Interviewer: What surface of the target does the binder cover?

Designer: The target is a DUF4242 domain-containing protein from unclassified Actinomycetota. The binder, an antibody Fv, covers a largely nonpolar patch of two helices and nearby loops. The structures here are computed, and every effect on binding is a prediction drawn from them, not a measurement.

Interviewer: The target sequence is: MPYFIDTHDQARGTYPTGIDVPGLAAFLPGFLEACAAEGVAVQTGYVNLEAGKITCITTGPDAEAVRRAHLAVGYVPDPEITQVSTISPADLFFPTPSA

The starting Fv, numbered sequentially along each chain, is: VH: DVQLQESGPSLVKPSQTLSLTCSVTGDSIDYQLWSWIRKFPGNRLEYMGYVYDPDTTNYNPSLKSRISITRDTSKNQYYLDLNSVTTEDTATYYCANNQLEYWGQGTLVTVSA VL: DIVLTQSPATLSVTPGNSVSLSCRASQSVHKFLHWYQQKSHESPRLLIKFASLLESGIPSRFSGSGSGTDFTLSINSVETEDFGMYFCQQYKRNGLTFGGGTKLEIK

Backbone model:
């Protein structure tokens, strides 16, 4: 299942104005239901509420499924939902010899 | 500060197309959802739909295929077209952002012979 | 479509008294329920978002509660500027709908 990253930014209107931790907690159950309907699962989120930014990591069939989940709850999607993978410093620092 | 302003005719004949423009200032319309709402006589509000980009719109099913919402990012405007109007389409029409935090002043459109 | 039923249709109150307005959804909307005020000849004004979050600039005498299908807007110590129409609104599954409204008027 592919991984996707998307960012919600208050300055761009992709993050509800004035939302705090209670507001995010109020938003999340309905959003998770919309995600599940699209085959999308929220893996984790990185939050800076002072800066008005949330970055989400999801899995799903494609970026359009992630976009549709946002639109289903009337939420402005990130215009660039990016498929991602992880690279750790260990992978780069200790390369394994090819056989 | 985001400001929205509706413009268009105040009188439309039955069977014609009602066409309205929303001019947005204070922010780009790109990468946001933009909505049309109408208020009938008797204070009933009806959400008509939104546009996000040319391939992403959402329309109230009750308006079926009569409605089209489009945008022009170069003019920072978005538009409502409602086809085949009847007197039942007489209402005050509002443009608004998706979160319905910012609304235009509203424009009364009367459909009459 | 999710139907929002507001009650009462009209509520008469003497300024200084407190009131509660009801909104019921035909199916769960979780906390995706918002409240608007509309005075005569004005555009709707957002009061409460996500059932209970007060919009910036709205007096603290307004509050909201509820989740799922049953929601309440409360106004403590109603002031003369508070009379007008009040609408609940939901957006879920690409369907934005409004309730039929409650008219708050001076007794």
């Amino acid at each position: 299942m592919p991984y996707f990253i998307d960012t919600h930014d208050q300055a761009r209107g992709t993050y509800p104005t004035g939302i705090d931790v209670p507001g995010l907690a109020a938003f999340l159950p309905g959003f998770l239901e919309a995600c599940a309907a699209e085959g999308v699962a929220v893996q984790t989120g990185y939050v800076n509420l002072e800066a008005g930014k949330i970055t989400c990591i999801t899995t799903g069939p494609d970026a359009e499924a992630v976009r549709r989940a946002h639109l289903a709850v009337g939420y402005v999607p990130d215009p660039e939902i990016t498929q991602v993978s992880t690279i750790s410093p260990a992978d780069l620092f200790f390369p394994t010899p090819s056989a | 500060d985001v400001q929205l302003q509706e413009s268009g005719p105040s009188l439309v004949k039955p069977s014609q197309t009602l066409s309205l423009t929303c001019s947005v200032t204070g922010d780009s319309i790109d990468y946001q959802l933009w909505s049309w709402i109408r208020k009938f006589p008797g204070n009933r509000l009806e959400y008509m739909g939104y546009v996000y980009d040319p391939d992403t719109t959402n329309y109230n099913p009750s308006l079926k295929s009569r409605i089209s919402i489009t945008r022009d990012t170069s003019k920072n405007q978005y538009y409502l077209d409602l086809n085949s109007v009847t007197t039942e389409d007489t209402a005050t029409y509002y443009c608004a952002n998706n979160q319905l935090e910012y609304w235009g002043q509203g424009t009364l459109v009367t459909v009459s012979a | 479509d999710i139907v929002l039923t507001q009650s009462p249709a009209t509520l008469s109150v003497t300024p200084g008294n407190s009131v509660s307005l009801s909104c019921r959804a035909s199916q769960s909307v979780h906390k995706f329920l918002h409240w608007y005020q509309q005075k005569s000849h004005e555009s709707p004004r957002l009061l409460i978002k996500f059932a209970s979050l007060l919009e910036s600039g709205i007096p603290s005498r307004f509050s909201g509660s509820g989740s799922g299908t049953d929601f309440t807007l409360s106004i403590n110590s109603v002031e003369t500027e508070d009379f007008g129409m009040y609408f609940c609104q939901q957006y879920k599954r690409n369907g934005l709908t409004f309730g039929g409204g409650t008219k708050l008027e001076i007794k």

What happens with VH Y52Q and VL K31M/Y91I?

Designer: VH Y52 rests on target P77, VL K31 on target A26, and VL Y91 on target V73 and G74. The mutant is a far poorer predicted binder, with no reliable placement on the target. Losing two aromatic rings may be costly, but the replacements can't be judged separately.

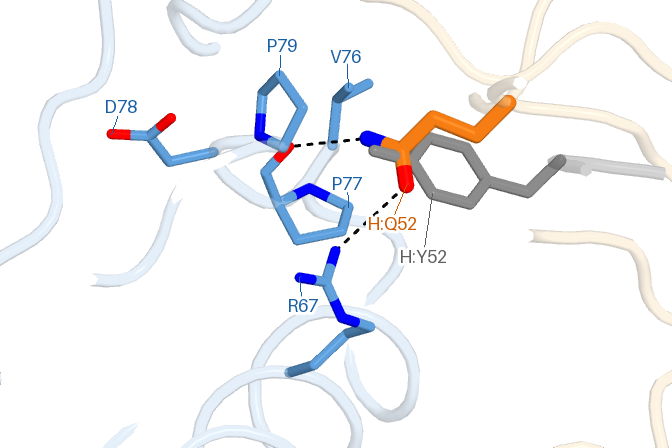
VH Y52Q near target R67, P77 and P79, with the old side chain gray, the new one orange and target residues blue. In every panel, a dashed line is a polar contact in that particular model; the text follows the consensus of the predictions, so the two can differ.

Interviewer: And VH Y50F with VL L53F/N94D?

Designer: VH Y50 lies against target L71 and VL L53 against target G23, while VL N94 makes a backbone-to-backbone hydrogen bond with target A72. Together they are predicted to diminish binding. The pose becomes uncertain, so contacts can't explain why.

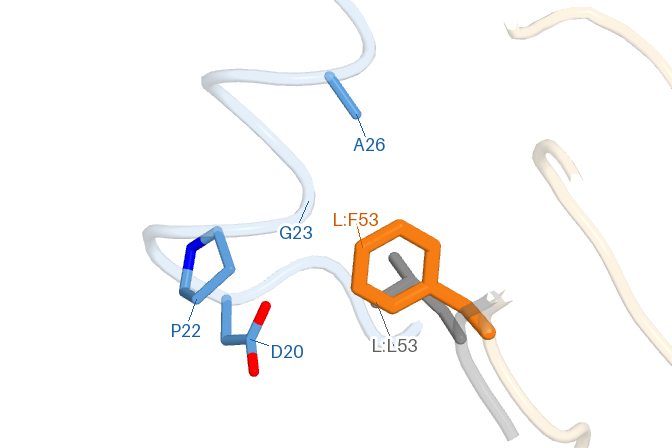
VL L53F beside target D20, P22, G23 and A26.

Interviewer: What about VH Y50Q alone?

Designer: That replaces the CDR-H2 ring lying on target L71. It scores far below the parent sequence, still the starting design, and has no dependable pose. A flexible, polar glutamine probably covers leucine poorly, or supports the loop less well.

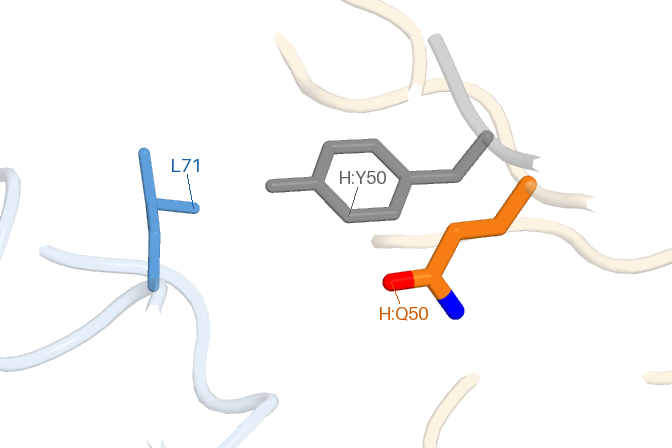
VH Y50Q next to target L71.

Interviewer: How does VH N98V fare?

Designer: N98, in CDR-H3, hydrogen-bonds to the backbone of target G74. Valine is predicted to boost binding, and this mutant becomes the parent sequence. V98 only grazes G74, but VH L33 now reaches that glycine and VH Y52 hydrogen-bonds to the target P77 backbone, while VL L53 leaves target G23. A compact nonpolar residue may let its neighbors settle better.

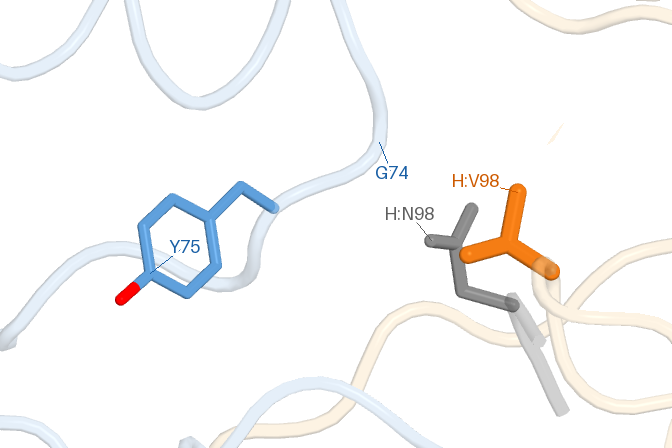
VH N98V beside target G74 and Y75.

Interviewer: What does VL H30R do?

Designer: H30, in CDR-L1, touches target G30 and E33 and hydrogen-bonds to the latter. Arginine is predicted to be strongly deleterious. No trustworthy pose emerges. A positive charge near glutamate looks attractive, but the long side chain may not fit where the ring does.

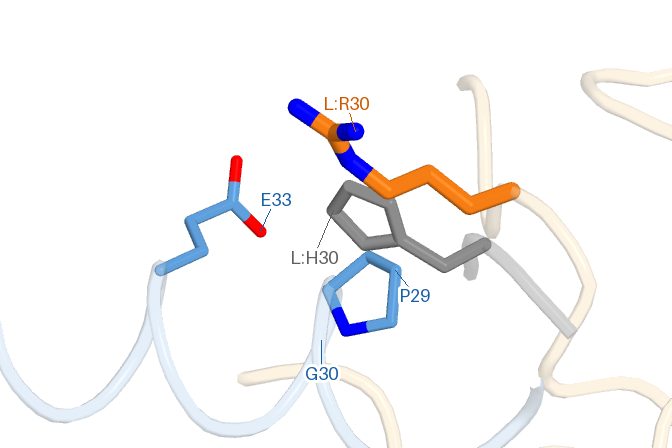
VL H30R, overlaid on the parent sequence's pose, near target P29, G30 and E33.

Interviewer: Take VH Y50I with VL F50L/Y91N.

Designer: VH Y50 now just brushes target L71. VL F50 covers target A26 and F27, and VL Y91 lies on target V73 and G74, hydrogen-bonding to the L71 backbone. The mutant scores far below the parent sequence and can't be placed with confidence. Stripping three rings plausibly removes too much packing surface.

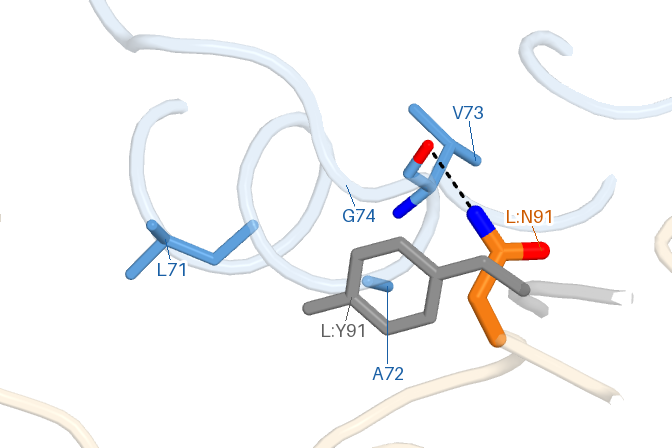
VL Y91N among target L71, A72, V73 and G74.

Interviewer: And VH Q99L?

Designer: Q99, in CDR-H3, hydrogen-bonds to the target G74 backbone. Leucine makes a much poorer predicted binder, with an unresolved pose. It may leave a polar backbone group covered without a partner.

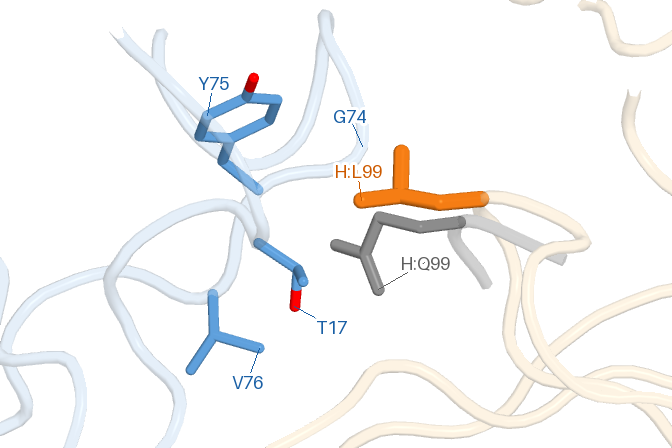
VH Q99L near target T17, G74, Y75 and V76.

Interviewer: What about VH P54E?

Designer: P54, in CDR-H2, has no consistent target contact. The replacement is predicted to be neutral and isn't kept. Glutamate makes no lasting contact either, which probably explains the tolerance.

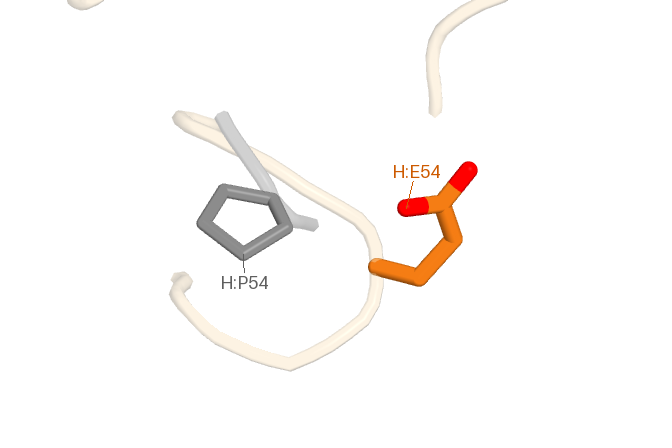
VH P54E, with the old binder overlaid on the new pose and no target residue close enough to draw.

Interviewer: How about VL K31R/F50V/Y91F?

Designer: K31 touches target A26, F50 covers target A26 and F27, and Y91 sits on target V73 and G74, bonding to the L71 backbone. The combination is predicted to diminish binding sharply, and its pose is unreliable. Shrinking F50 is the least conservative replacement, though nothing here isolates it.

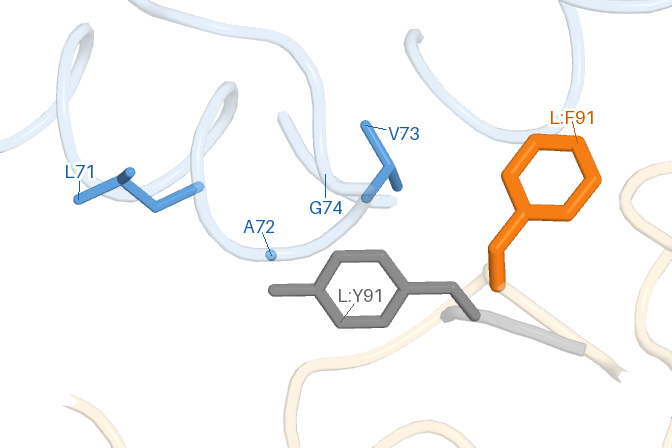
VL Y91F, overlaid on the parent sequence's pose, near target L71, A72, V73 and G74.

Interviewer: And VH Q32G with VL F32M/Y91F?

Designer: VH Q32 touches target G13, VL F32 rests on target F27, G30 and V73, and VL Y91 has the contacts just described. This is a better predicted binder and becomes the parent sequence. VH G32 skims target V76, and VL M32 keeps F27 and G30. VL F91 retains V73 and G74 without the hydrogen bond, and VL H30 stops packing against target E33. Flexible methionine and a plain ring may suit this nonpolar patch, but the credit belongs to all three replacements jointly.

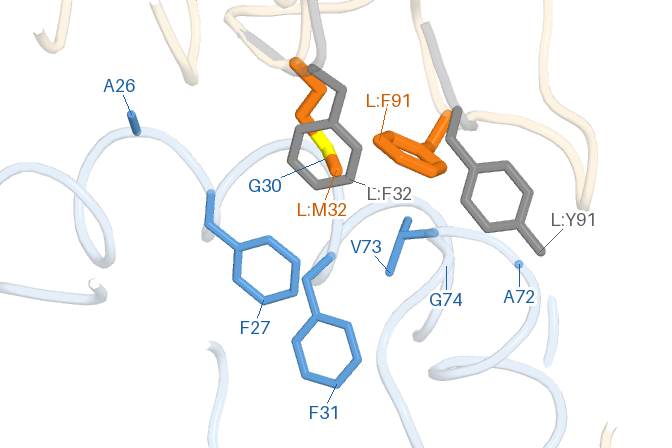
VL F32M/Y91F against target F27, G30, V73 and G74.

Interviewer: What happens with VH V98S?

Designer: V98 lightly touches target G74. Serine scores below the parent sequence. It grazes target V76 instead, VH T56 picks up target L71, and VL R93 loses its backbone hydrogen bond with target A72. Since valine outperforms both asparagine and serine, this position seems to prefer nonpolar bulk.

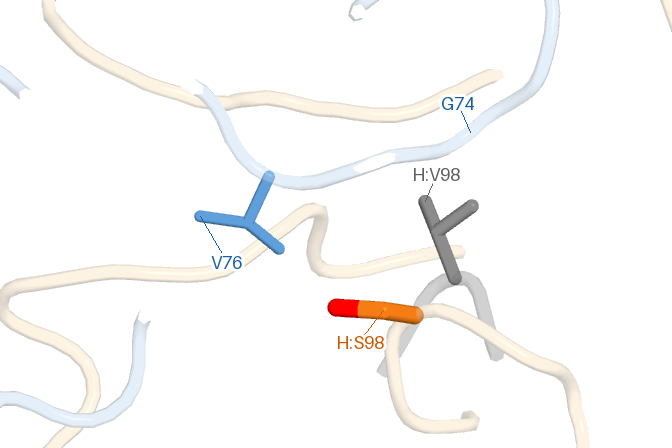
VH V98S beside target G74 and V76.

Interviewer: And VL F50G?

Designer: This CDR-L2 ring covers target A26 and F27. Removing it is predicted to be highly deleterious. Glycine hardly reaches either residue, and F27 loses VL M32 while meeting VL H34 and F91 instead. That rearrangement apparently can't make up for the ring's broad nonpolar face.

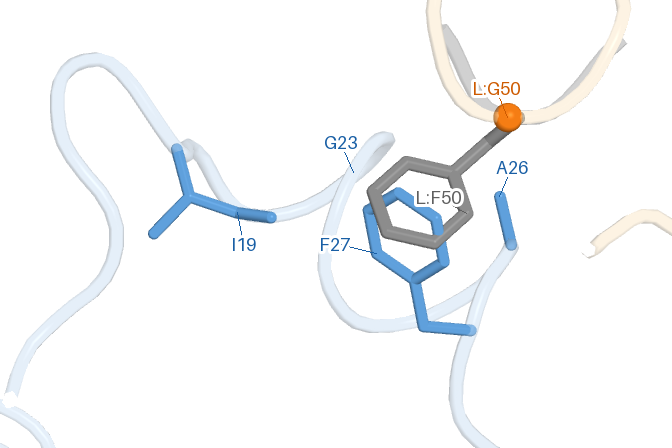
VL F50G near target I19, G23, A26 and F27.

Interviewer: What does VL K92S do?

Designer: K92, in CDR-L3, forms a salt bridge with target E33. The mutant scores far above the parent sequence and takes its place. Serine lightly touches target A72 and V73, and VL N94 gains packing on A72. A short side chain may let the loop sit closer. VL R93 pairs with E33 in this model, so the lysine's charge may be dispensable.

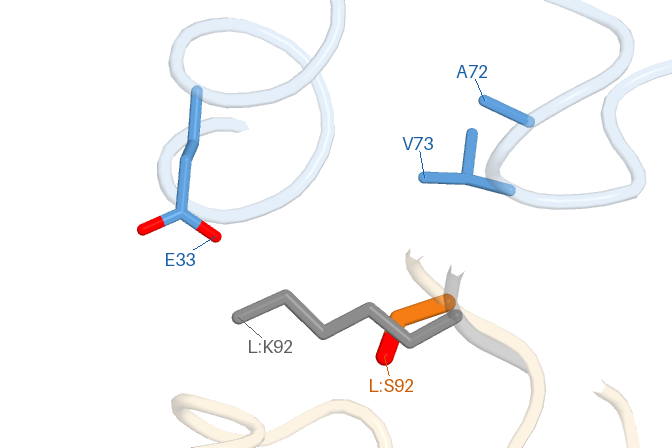
VL K92S near target E33, A72 and V73.

Interviewer: How does VH Q99L with VL H30L/L53Y fare?

Designer: VH Q99 bonds to the target G74 backbone, VL H30 lies on target P29 and G30, and VL L53 on target P22. The mutant is a far poorer predicted binder. VH L99 only skims target V73 and G74, and VL L30 touches target P29 and E33. VL Y53 hydrogen-bonds to target D20 and contacts P22 and G23. VL R93 gains target A37 but loses its salt bridge, and VL N94 lets go of target A72. Those losses probably outweigh the gains, and Q99L is a suspect because it is also predicted to be deleterious alone.

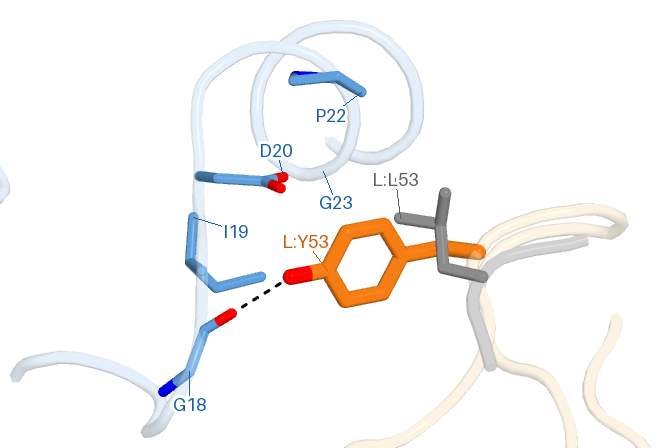
VL L53Y beside target D20, P22 and G23.

Interviewer: And VH Q99N?

Designer: This shortens the side chain that bonds to target G74. It is predicted to be neutral, so the parent sequence stays. Asparagine just grazes G74, without the bond. Set beside leucine, that suggests polarity matters more here than this particular hydrogen bond.

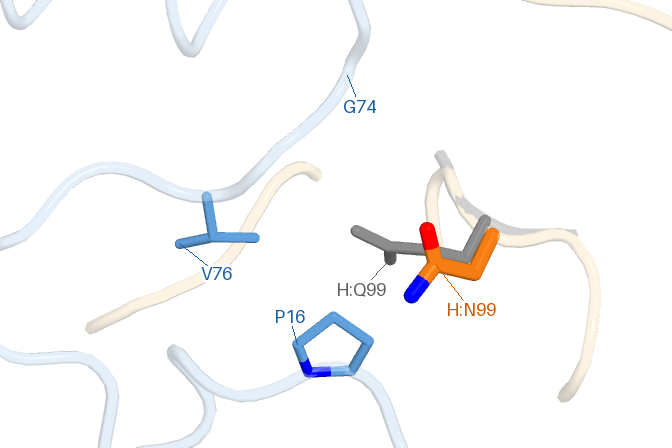
VH Q99N near target P16, G74 and V76.

Interviewer: Which design comes out on top?

Designer: The one carrying VH Q32G/N98V and VL F32M/Y91F/K92S. It is a far better predicted binder than the start, with a confidently modeled interface.

Its sequence is: VH: DVQLQESGPSLVKPSQTLSLTCSVTGDSIDYGLWSWIRKFPGNRLEYMGYVYDPDTTNYNPSLKSRISITRDTSKNQYYLDLNSVTTEDTATYYCANVQLEYWGQGTLVTVSA VL: DIVLTQSPATLSVTPGNSVSLSCRASQSVHKMLHWYQQKSHESPRLLIKFASLLESGIPSRFSGSGSGTDFTLSINSVETEDFGMYFCQQFSRNGLTFGGGTKLEIK

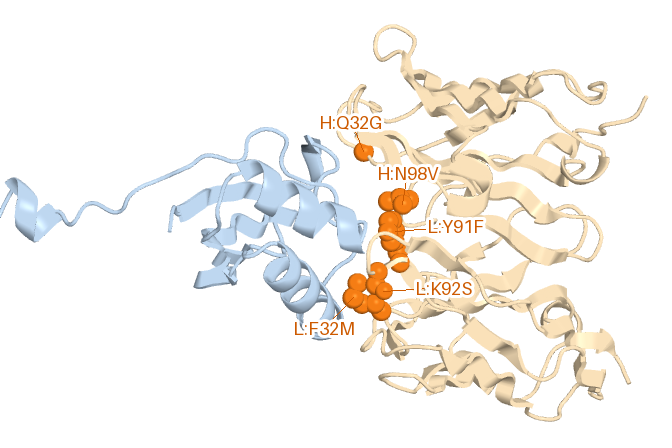
The final complex, with the target pale blue, the binder pale orange and side chains that differ from the start as orange spheres.

Interviewer: So what does this target want from a binder?

Designer: The predictions favor nonpolar cover over target A26, F27 and G30, supplied by aromatic VL F50 and flexible VL M32, and a ring at VL 91 over target V73 and G74. VH L33 covers target L71, G74 and V76, while the VH tyrosines Y52 and Y31 meet target P77 and P79.

Near target G74, they favor a compact nonpolar residue at VH 98 and an amide at VH 99. In CDR-L3 they favor small serine at VL 92, with VL R93 and N94 bonding to the target A72 backbone and R93 pairing with target E33.

They argue against removing the rings at VH 50 or VL 50, and against leucine at VH 99, serine at VH 98 or arginine at VL 30. A possible salt bridge or hydrogen bond is not reason enough to choose a residue, since predicted binding here can improve when one is given up.